# A helical minibinder against RNA polymerase subunit sigma-24

The binder covers a largely helical surface of RNA polymerase subunit sigma-24, where a stretch of leucines, alanines and valines lies between charged arginines. The binder has 85 residues, with its third helix across the middle of this surface and its first and fourth helices on the flanks.

Target sequence: MADSQIEAQIPGLRRYARALCAGDAAQADDLVQDCLERALSRWASWRGESELRLWLLAILRNLWLDEVRRRGARPDLVDVDDCPDSLAVPPSQGQALVLRDLAGALGRLAPEQREVLVLVGLEGLSYAQVAQVTGTPMGTVMSRLKRGRDRLAQLMREDGPALRRVK

Starting binder sequence: SLSAEEAAKLLEEMLEIVEEAQKNKKKRKKAFKKLKKIMDENEANDDVVFAAHLLKLVIIALIPSGKYFFDFKKELEEEEEEEEE

Predicted structure:
């Protein structure tokens, strides 16, 4: 059944969405919910031409890019600095700060760099699979991956010890 | 899920793994293996699995890159081959 096949993909979708949303689990859950609603409404149009996982990632990616473009037209007044304690406090206070700082560095990457870095590095997609999900040429995927990695390295050197201030 | 004390101990372990990964390529390969083990042992804990994935990206980002091109998939594939052995 479509529901059970899609449900099996939810953990991976949630992980990807959380990385795209700079560690914001609540925003990621909303994005996943929107993705699932879109996928169910379009289920008949998926004919198995691609892996279900890749099809769902493409839907989620497109929804996320729409949100990024919408935010680019208006400043986001709710950011990591304004997160409620319930969103920012995992099992330990020290663990929450490290996760937030690491995920925040992802959030400072250009969207195009962030998505390819996460698809390859977290989700383990091949360059060809990333090109399929993002609708971009493989050479562009590879250049974005390099630039995203270089930018992440720069951010880690600039904010490394400072990102881990709480003991 | 884990207690706060257990989660803090795992976080400290993962940070030590990242520090060791900076020393050389052999230590980096061991770091990927250790992080995978932590993910496998804690697969029901979304926060631990997510943190381990982020730390893998950090390790890869801190690899000294060549002047022309960094092959992200090559580094991941070498890690996977080492673990299957």
């Amino acid at each position: 059944m479509a529901d059970s096949q899609i449900e099996a993909q939810i953990p991976g979708l949630r992980r990807y969405a959380r990385a795209l949303c700079a560690g914001d689990a609540a925003q990621a859950d909303d994005l996943v919910q929107d993705c699932l609603e879109r996928a169910l409404s379009r289920w008949a149009s998926w004919r198995g031409e691609s892996e279900l996982r890749l099809w769902l990632l493409a839907i989620l990616r497109n929804l996320w890019l729409d949100e990024v473009r919408r935010r680019g037209a208006r400043p986001d007044l709710v950011d990591v600095d304004d997160c409620p304690d319930s969103l920012a406090v995992p099992p330990s206070q020290g663990q929450a700060l490290v996760l937030r700082d690491l995920a925040g560095a992802l959030g400072r990457l250009a969207p195009e760099q962030r998505e390819v870095l996460v698809l390859v590095g977290l989700e383990g997609l091949s360059y060809a699979q990333v090109a399929q999900v993002t609708g971009t040429p493989m050479g562009t995927v590879m250049s974005r991956l390099k630039r995203g990695r270089d930018r992440l390295a720069q951010l880690m050197r600039e904010d490394g010890p400072a990102l881990r201030r709480v003991k | 899920s884990l207690s706060a004390e257990e989660a803090a101990k795992l976080l400290e372990e993962m940070l030590e793994i990242v520090e060791e990964a900076q020393k050389n390529k052999k230590k980096r390969k061991k770091a990927f293996k250790k992080l995978k083990k932590i993910m496998d042992e804690n697969e029901a804990n979304d926060d631990v699995v997510f943190a381990a994935h982020l730390l893998k990206l950090v390790i890869i980002a801190l690899i000294p890159s060549g002047k022309y091109f960094f092959d992200f998939k090559k580094e991941l594939e070498e890690e996977e081959e080492e673990e299957e052995e």

All structures and outcomes here come from computation, not experiment. Each variant makes several replacements in the best binder so far, the incumbent, so an outcome belongs to the whole group.

## The third helix and its neighbors

The first variant combines Leu57Ala, Ile60Val and Ile63Ala. Binder Leu57 rests against the target's Leu117, Gly121 and Leu122, while Ile60 and Ile63 form hydrogen bonds involving backbone atoms with target Arg149. Against the incumbent, this variant likely loses on binding. Ala57 reaches only target Gly121, Val60 gives up its hydrogen bond, and the binder shifts. Shortening these side chains probably leaves hydrophobic surface uncovered.

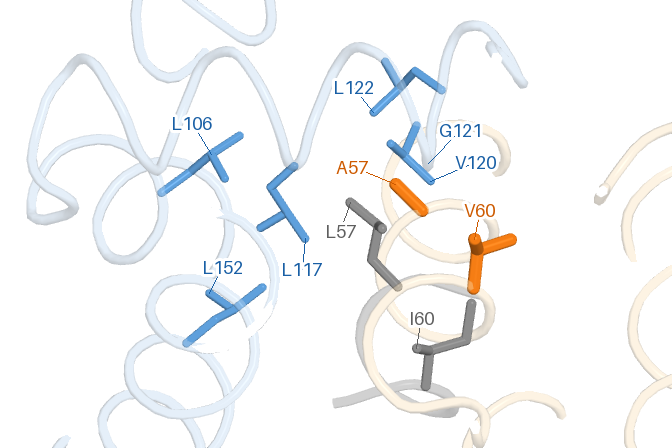
Leu57Ala and Ile60Val near target Leu117, Gly121 and Leu122, with old side chains gray, new ones orange and target residues blue. Dashes in these pictures mark polar contacts in a single prediction; the discussion ignores those that don't recur across predictions.

Next come Leu54Phe, Phe69Ile and Phe70Gln. Binder Leu54 contacts target Ala103, Phe69 contacts target Met142, and Phe70 has no steady partner. What these replacements produce is much weaker predicted binding, with no reliable placement on the target. A rigid ring at position 54 may fit poorly where a leucine sat.

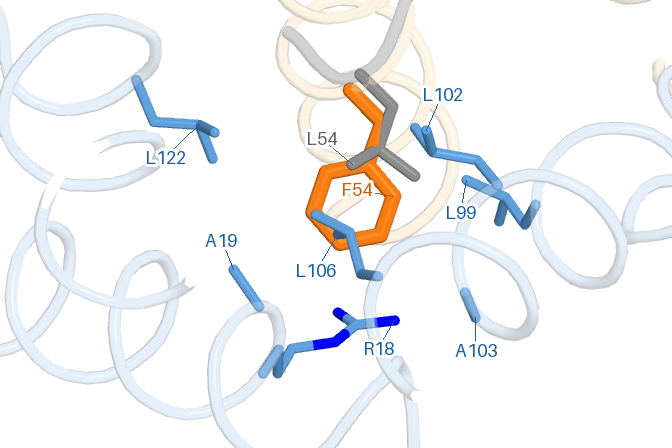
Leu54Phe near target Leu99, Leu102, Ala103 and Leu106.

Leu15Phe, Leu54Ala and Phe69Tyr revisit positions 54 and 69 and also alter a leucine that grazes target Val98. Relative to the incumbent, they make a far poorer predicted binder, again without a dependable pose. Both a larger and a smaller residue at 54 have now accompanied losses, suggesting a close fit for leucine, although position 69 changes both times.

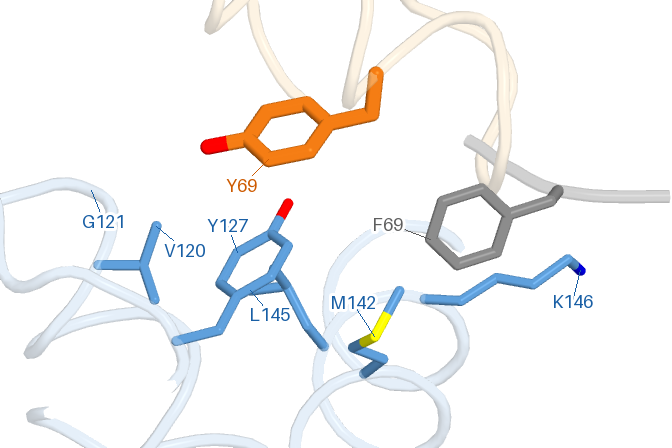
Phe69Tyr, laid onto the earlier design's pose, near target Tyr127, Met142 and Leu145.

Another variant carries Leu15Met, Asn42Tyr and Ala61Thr. Binder Leu15 lies at the edge of target Val98, and Asn42 makes no steady contact. Ala61 touches target Leu152 and Ala153 and has a backbone hydrogen bond with Arg149. Per the model, the set probably enhances recognition of the target, and it becomes the incumbent. Met15 settles against target Val98, Thr61 trades the hydrogen bond for contact with target Met156, and Tyr42 finds no partner. Fuller hydrophobic packing may explain the gain, though the whole binder also shifts.

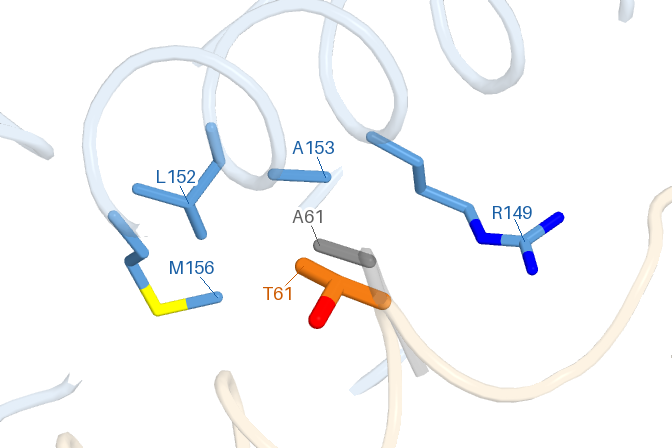
Ala61Thr beside target Arg149, Leu152, Ala153 and Met156.

## The arginines and the hydrophobic middle

Leu11Phe, Asp46Arg and Ile60Pro sample widely separated sites. Binder Leu11 lies against target Gln95 and Leu99, and Asp46 forms a salt bridge with target Arg14, close to Asp29. Ile60 contacts target Gly121 and Arg149, retaining its hydrogen bond. This variant's affinity probably sinks far below the incumbent's, and its position is unresolved. Arginine at 46 would face a like charge in target Arg14, and proline could distort the third helix.

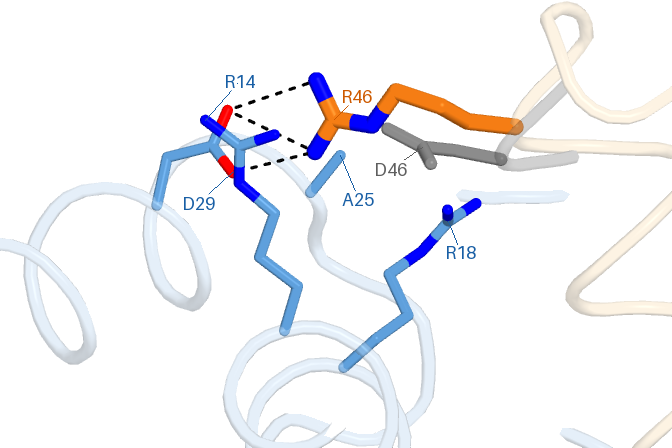
Asp46Arg near target Arg14, Arg18 and Asp29.

The following variant introduces Ala8His, Leu57Ile and Thr61Met. Binder Ala8 brushes target Gln95. Leu57 now sits among target Leu106, Leu117, Leu122 and Leu152, and Thr61 meets Leu152, Ala153 and Met156. The calculations indicate that these changes strongly disfavor complex formation. His8 remains peripheral, Ile57 loses target Leu117 and Leu152, and Met61 loses Met156 despite its length. Shape seems to matter as well as hydrophobicity: isoleucine branches closer to the backbone than leucine and fills a different space.

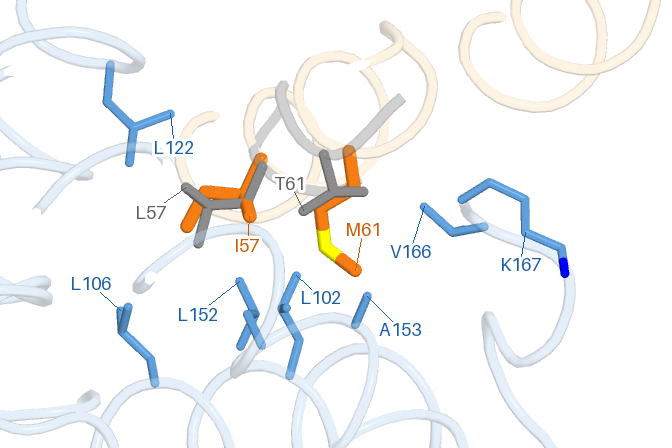
Leu57Ile and Thr61Met near target Leu106, Leu122, Leu152 and Ala153.

Leu55Gly, Ile63Met and Ser65Asp alter the third helix and the loop after it. Binder Leu55 lightly contacts target Leu102 and Leu163, Ile63 has its backbone hydrogen bond with Arg149, and Ser65 skims Lys146 and Arg149. Against the incumbent, the variant likely loses heavily on binding, and no credible pose emerges. Glycine removes a hydrophobic side chain and tends to destabilize helices, which may outweigh any attraction between Asp65 and the basic residues nearby.

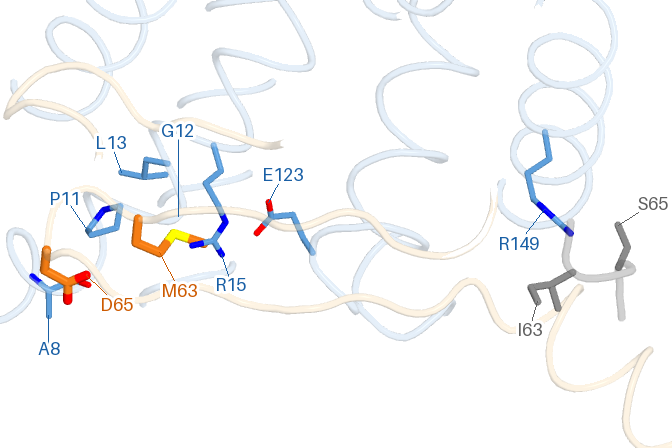
Ser65Asp and Ile63Met, laid onto the earlier design's pose, with target Arg15, Glu123 and Arg149 among the residues drawn.

In the variant with Leu11Met, Glu12Leu and Leu54Ser, the original Leu11 touches target Gln95 and Leu99, and Glu12 grazes Gln95. Binder Leu54 spans target Leu99, Leu102 and Ala103. The result is much weaker predicted binding. Met11 keeps the same partners and Leu12 gains firmer contact with target Gln95, but Ser54 retains only Leu102. A small polar residue on this nonpolar patch is the likeliest cause.

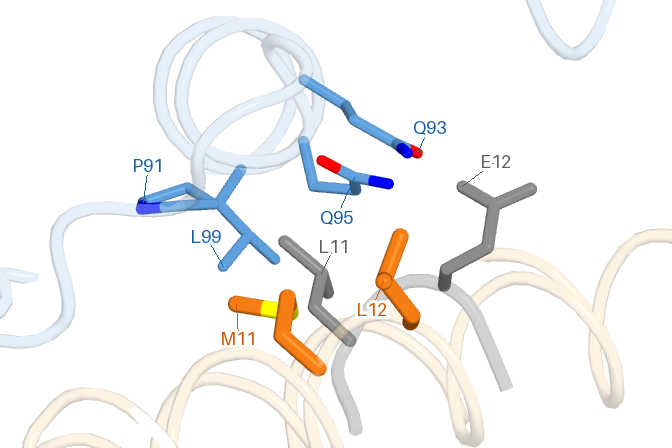
Leu11Met and Glu12Leu near target Pro91, Gln95 and Leu99.

## The ends and inner face of the third helix

Asp47Ser, Val48Ser and Pro64Leu come next. Binder Asp47 pairs with target Arg18 and hydrogen-bonds to the backbone of Ala88. Val48 has no steady partner, and Pro64 only skirts target Arg149. Relative to the incumbent, this is predicted to be a far poorer binder, with no settled placement. Serine cannot supply the negative charge that Arg18 pairs with, so an anchor is probably lost.

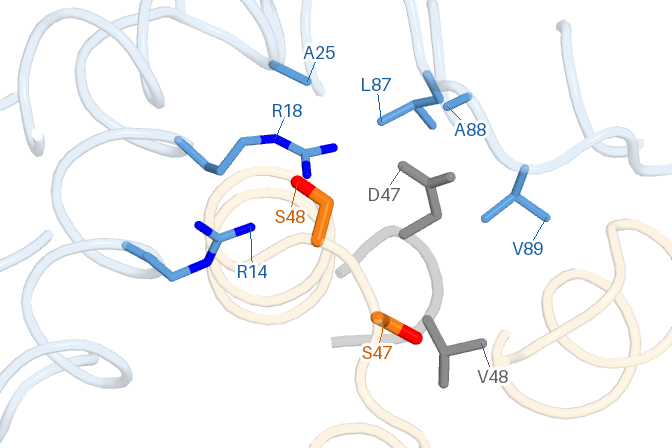
Asp47Ser and Val48Ser, laid onto the earlier design's pose, near target Arg14, Arg18 and Ala88.

Val48Tyr, Ala51Asn and Leu57Met all lie in the third helix. Binder Val48 is free of steady target contact, Ala51 meets target Leu99, and Leu57 occupies its cluster of target leucines. Per the model, the changes probably impair recognition severely, leaving the pose uncertain. Asparagine would put a polar amide against Leu99, and methionine may not reproduce the branched shape of leucine.

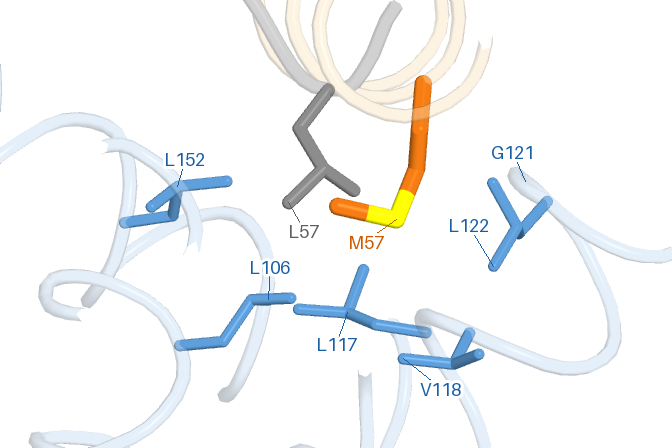
Leu57Met among target Leu106, Leu117, Leu122 and Leu152.

The next combination is Phe50His, Ala51Leu and Phe69Ile. Binder Phe50 lies against target Arg18, Gly23 and Ala103, Ala51 against Leu99, and Phe69 now against Val120 and Leu145. Affinity probably falls well below the incumbent's, and the model cannot place the binder reliably. Histidine offers a smaller, more polar ring, while position 51 may have little room for either leucine or asparagine.

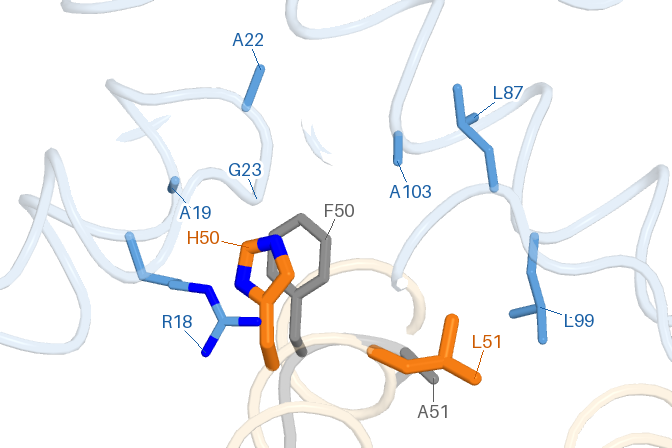
Phe50His and Ala51Leu near target Arg18, Gly23, Leu99 and Ala103.

His53Ser, Gly66Glu and Glu77Lys follow. Binder His53 sits between target Arg15 and Leu122, whereas Gly66 and Glu77 have no steady partners. The calculations indicate that this set favors complex formation, and it is carried forward. Ser53 keeps only target Leu122, Glu66 brushes Met142, and Lys77 stays unengaged, while binder Phe50 regains a contact with target Ala19. These modest changes do not clearly explain the gain.

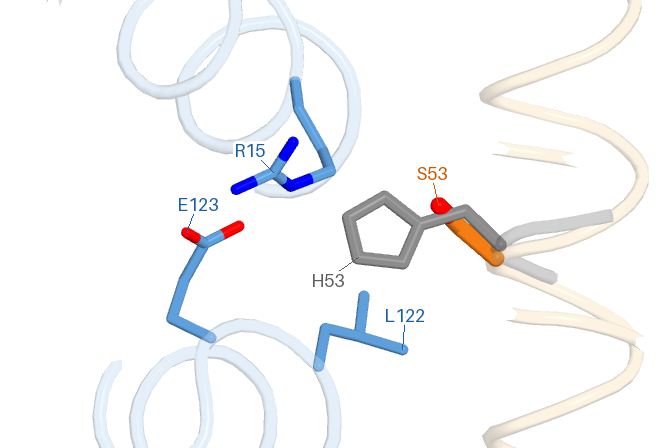
His53Ser near target Arg15, Leu122 and Glu123.

Asp46Trp, Phe50Gly and Leu57Ile return to familiar positions. Binder Asp46 pairs with target Arg14, Phe50 covers Arg18, Ala19, Ala22, Gly23 and Ala103, and Leu57 remains among the target leucines. Against the new incumbent, the variant likely loses by a wide margin, with no trustworthy pose. Removing a salt bridge and a broadly engaged ring together probably deprives this end of the helix of its hold.

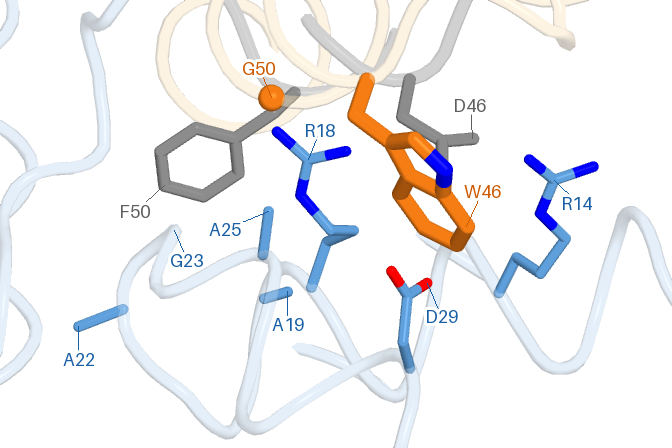
Asp46Trp and Phe50Gly near target Arg14, Arg18, Ala19 and Gly23.

## The flanking helices and their surroundings

Ala7Phe, Phe69Leu and Lys73Met alter both flanks. Binder Ala7 has no steady contact, Phe69 touches target Val120 and Leu145, and Lys73 grazes Ser126. What they produce is tighter predicted binding, and the variant becomes the incumbent. Phe7 reaches target Leu87, Val89 and Pro91, Leu69 meets Leu145 and Arg149, and Met73 covers Val120. Binder Glu66 also gains a backbone hydrogen bond with target Tyr127. The added nonpolar contact plausibly helps, and leucine may fit position 69 better than the isoleucine or tyrosine tried earlier.

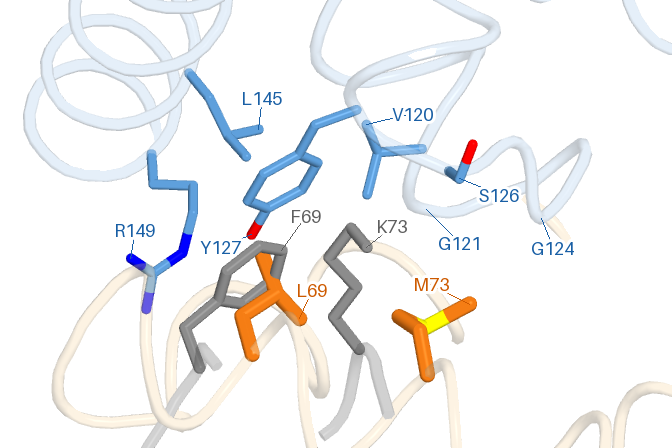
Phe69Leu and Lys73Met near target Val120, Tyr127, Leu145 and Arg149.

Another variant combines Asp46Asn, Phe50Ile and Glu66Asn. Binder Asp46 and Phe50 hold their places by target Arg14 and Arg18. Glu66 now forms a salt bridge with target Arg149 and contacts Tyr127, Leu145 and Lys146. Relative to the incumbent, these replacements make a much poorer predicted binder that lacks a reliable pose. Neutral amides cannot preserve the salt bridges, and isoleucine lacks the flat face of phenylalanine. Either loss could contribute.

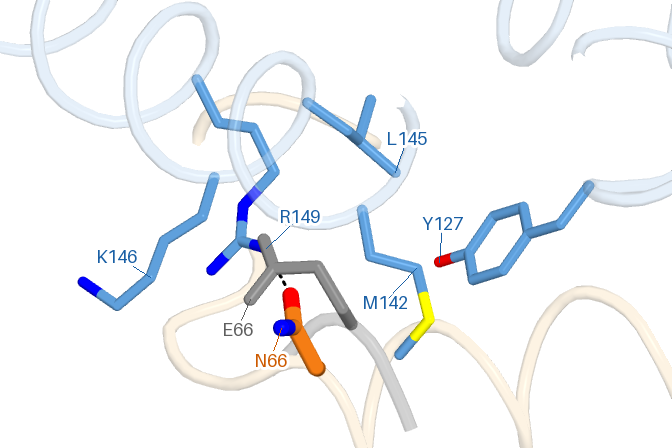
Glu66Asn near target Tyr127, Leu145, Lys146 and Arg149.

Leu55Phe, Lys56Ile and Phe70His alter a leucine that skims target Leu102, a lysine against target Leu122, and a ring that contacts target Tyr127 alongside a backbone hydrogen bond. Per the model, they probably enhance recognition, and all are kept. Phe55 spreads across target Val98, Leu99 and Leu102, Ile56 only brushes Gly121 and Leu122, and His70 preserves the Tyr127 interactions. Binder Ala51 loses target Leu99, while Lys77 gains a hydrogen bond to the backbone of target Gly124. Broader hydrophobic coverage at 55 is a plausible reason, consistent with the loss that accompanied glycine there.

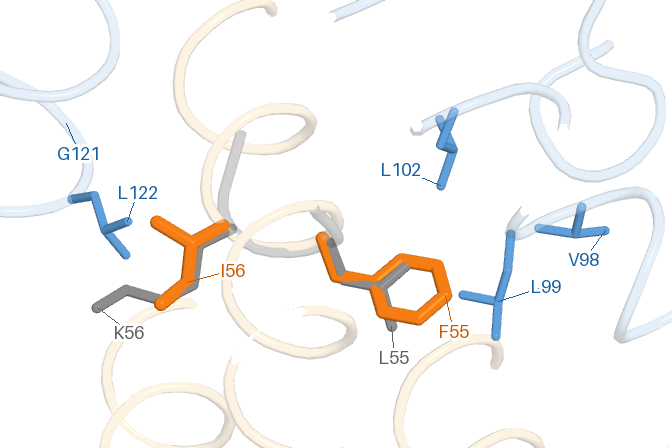
Leu55Phe and Lys56Ile near target Val98, Leu99, Leu102 and Leu122.

## The assembled interface

This last variant is the best overall, with a confidently modelled interface and far better predicted binding than the starting design. It carries Ala7Phe, Leu15Met, Asn42Tyr, His53Ser, Leu55Phe, Lys56Ile, Ala61Thr, Gly66Glu, Phe69Leu, Phe70His, Lys73Met and Glu77Lys.

Final binder sequence: SLSAEEFAKLLEEMMEIVEEAQKNKKKRKKAFKKLKKIMDEYEANDDVVFAASLFILVIITLIPSEKYLHDFMKELKEEEEEEEE

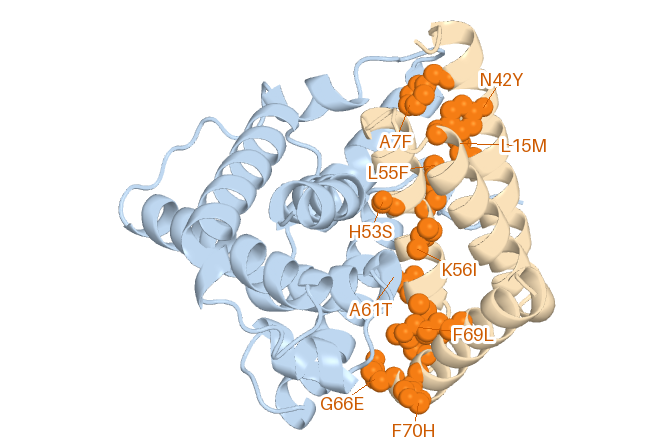
The final complex, with the target pale blue, the binder pale orange and side chains that differ from the start shown as orange spheres.

The predictions favor a well-fitted hydrophobic face on the binder's third helix. This means phenylalanine at 50 over target Ala19 and Gly23, leucines at 54 and 57 against the patch around target Leu106, phenylalanine at 55 over target Val98 to Leu102, and a compact threonine at 61 by target Met156. On the flanks, they favor nonpolar binder residues at 7, 11, 15 and 69, and a ring at 70 beside target Tyr127.

They also favor acidic binder residues at 46, 47 and 66, facing target Arg14, Arg18 and Arg149 respectively, with the backbone hydrogen bonds between binder positions 60 and 63 and Arg149 preserved. Since no replacement is tested alone, these preferences remain inferences. The changes to avoid appear to be removing those negative charges, putting glycine or proline in the third helix, enlarging Ala51, and exchanging Phe50, Leu54 or Leu57, even for other hydrophobic residues.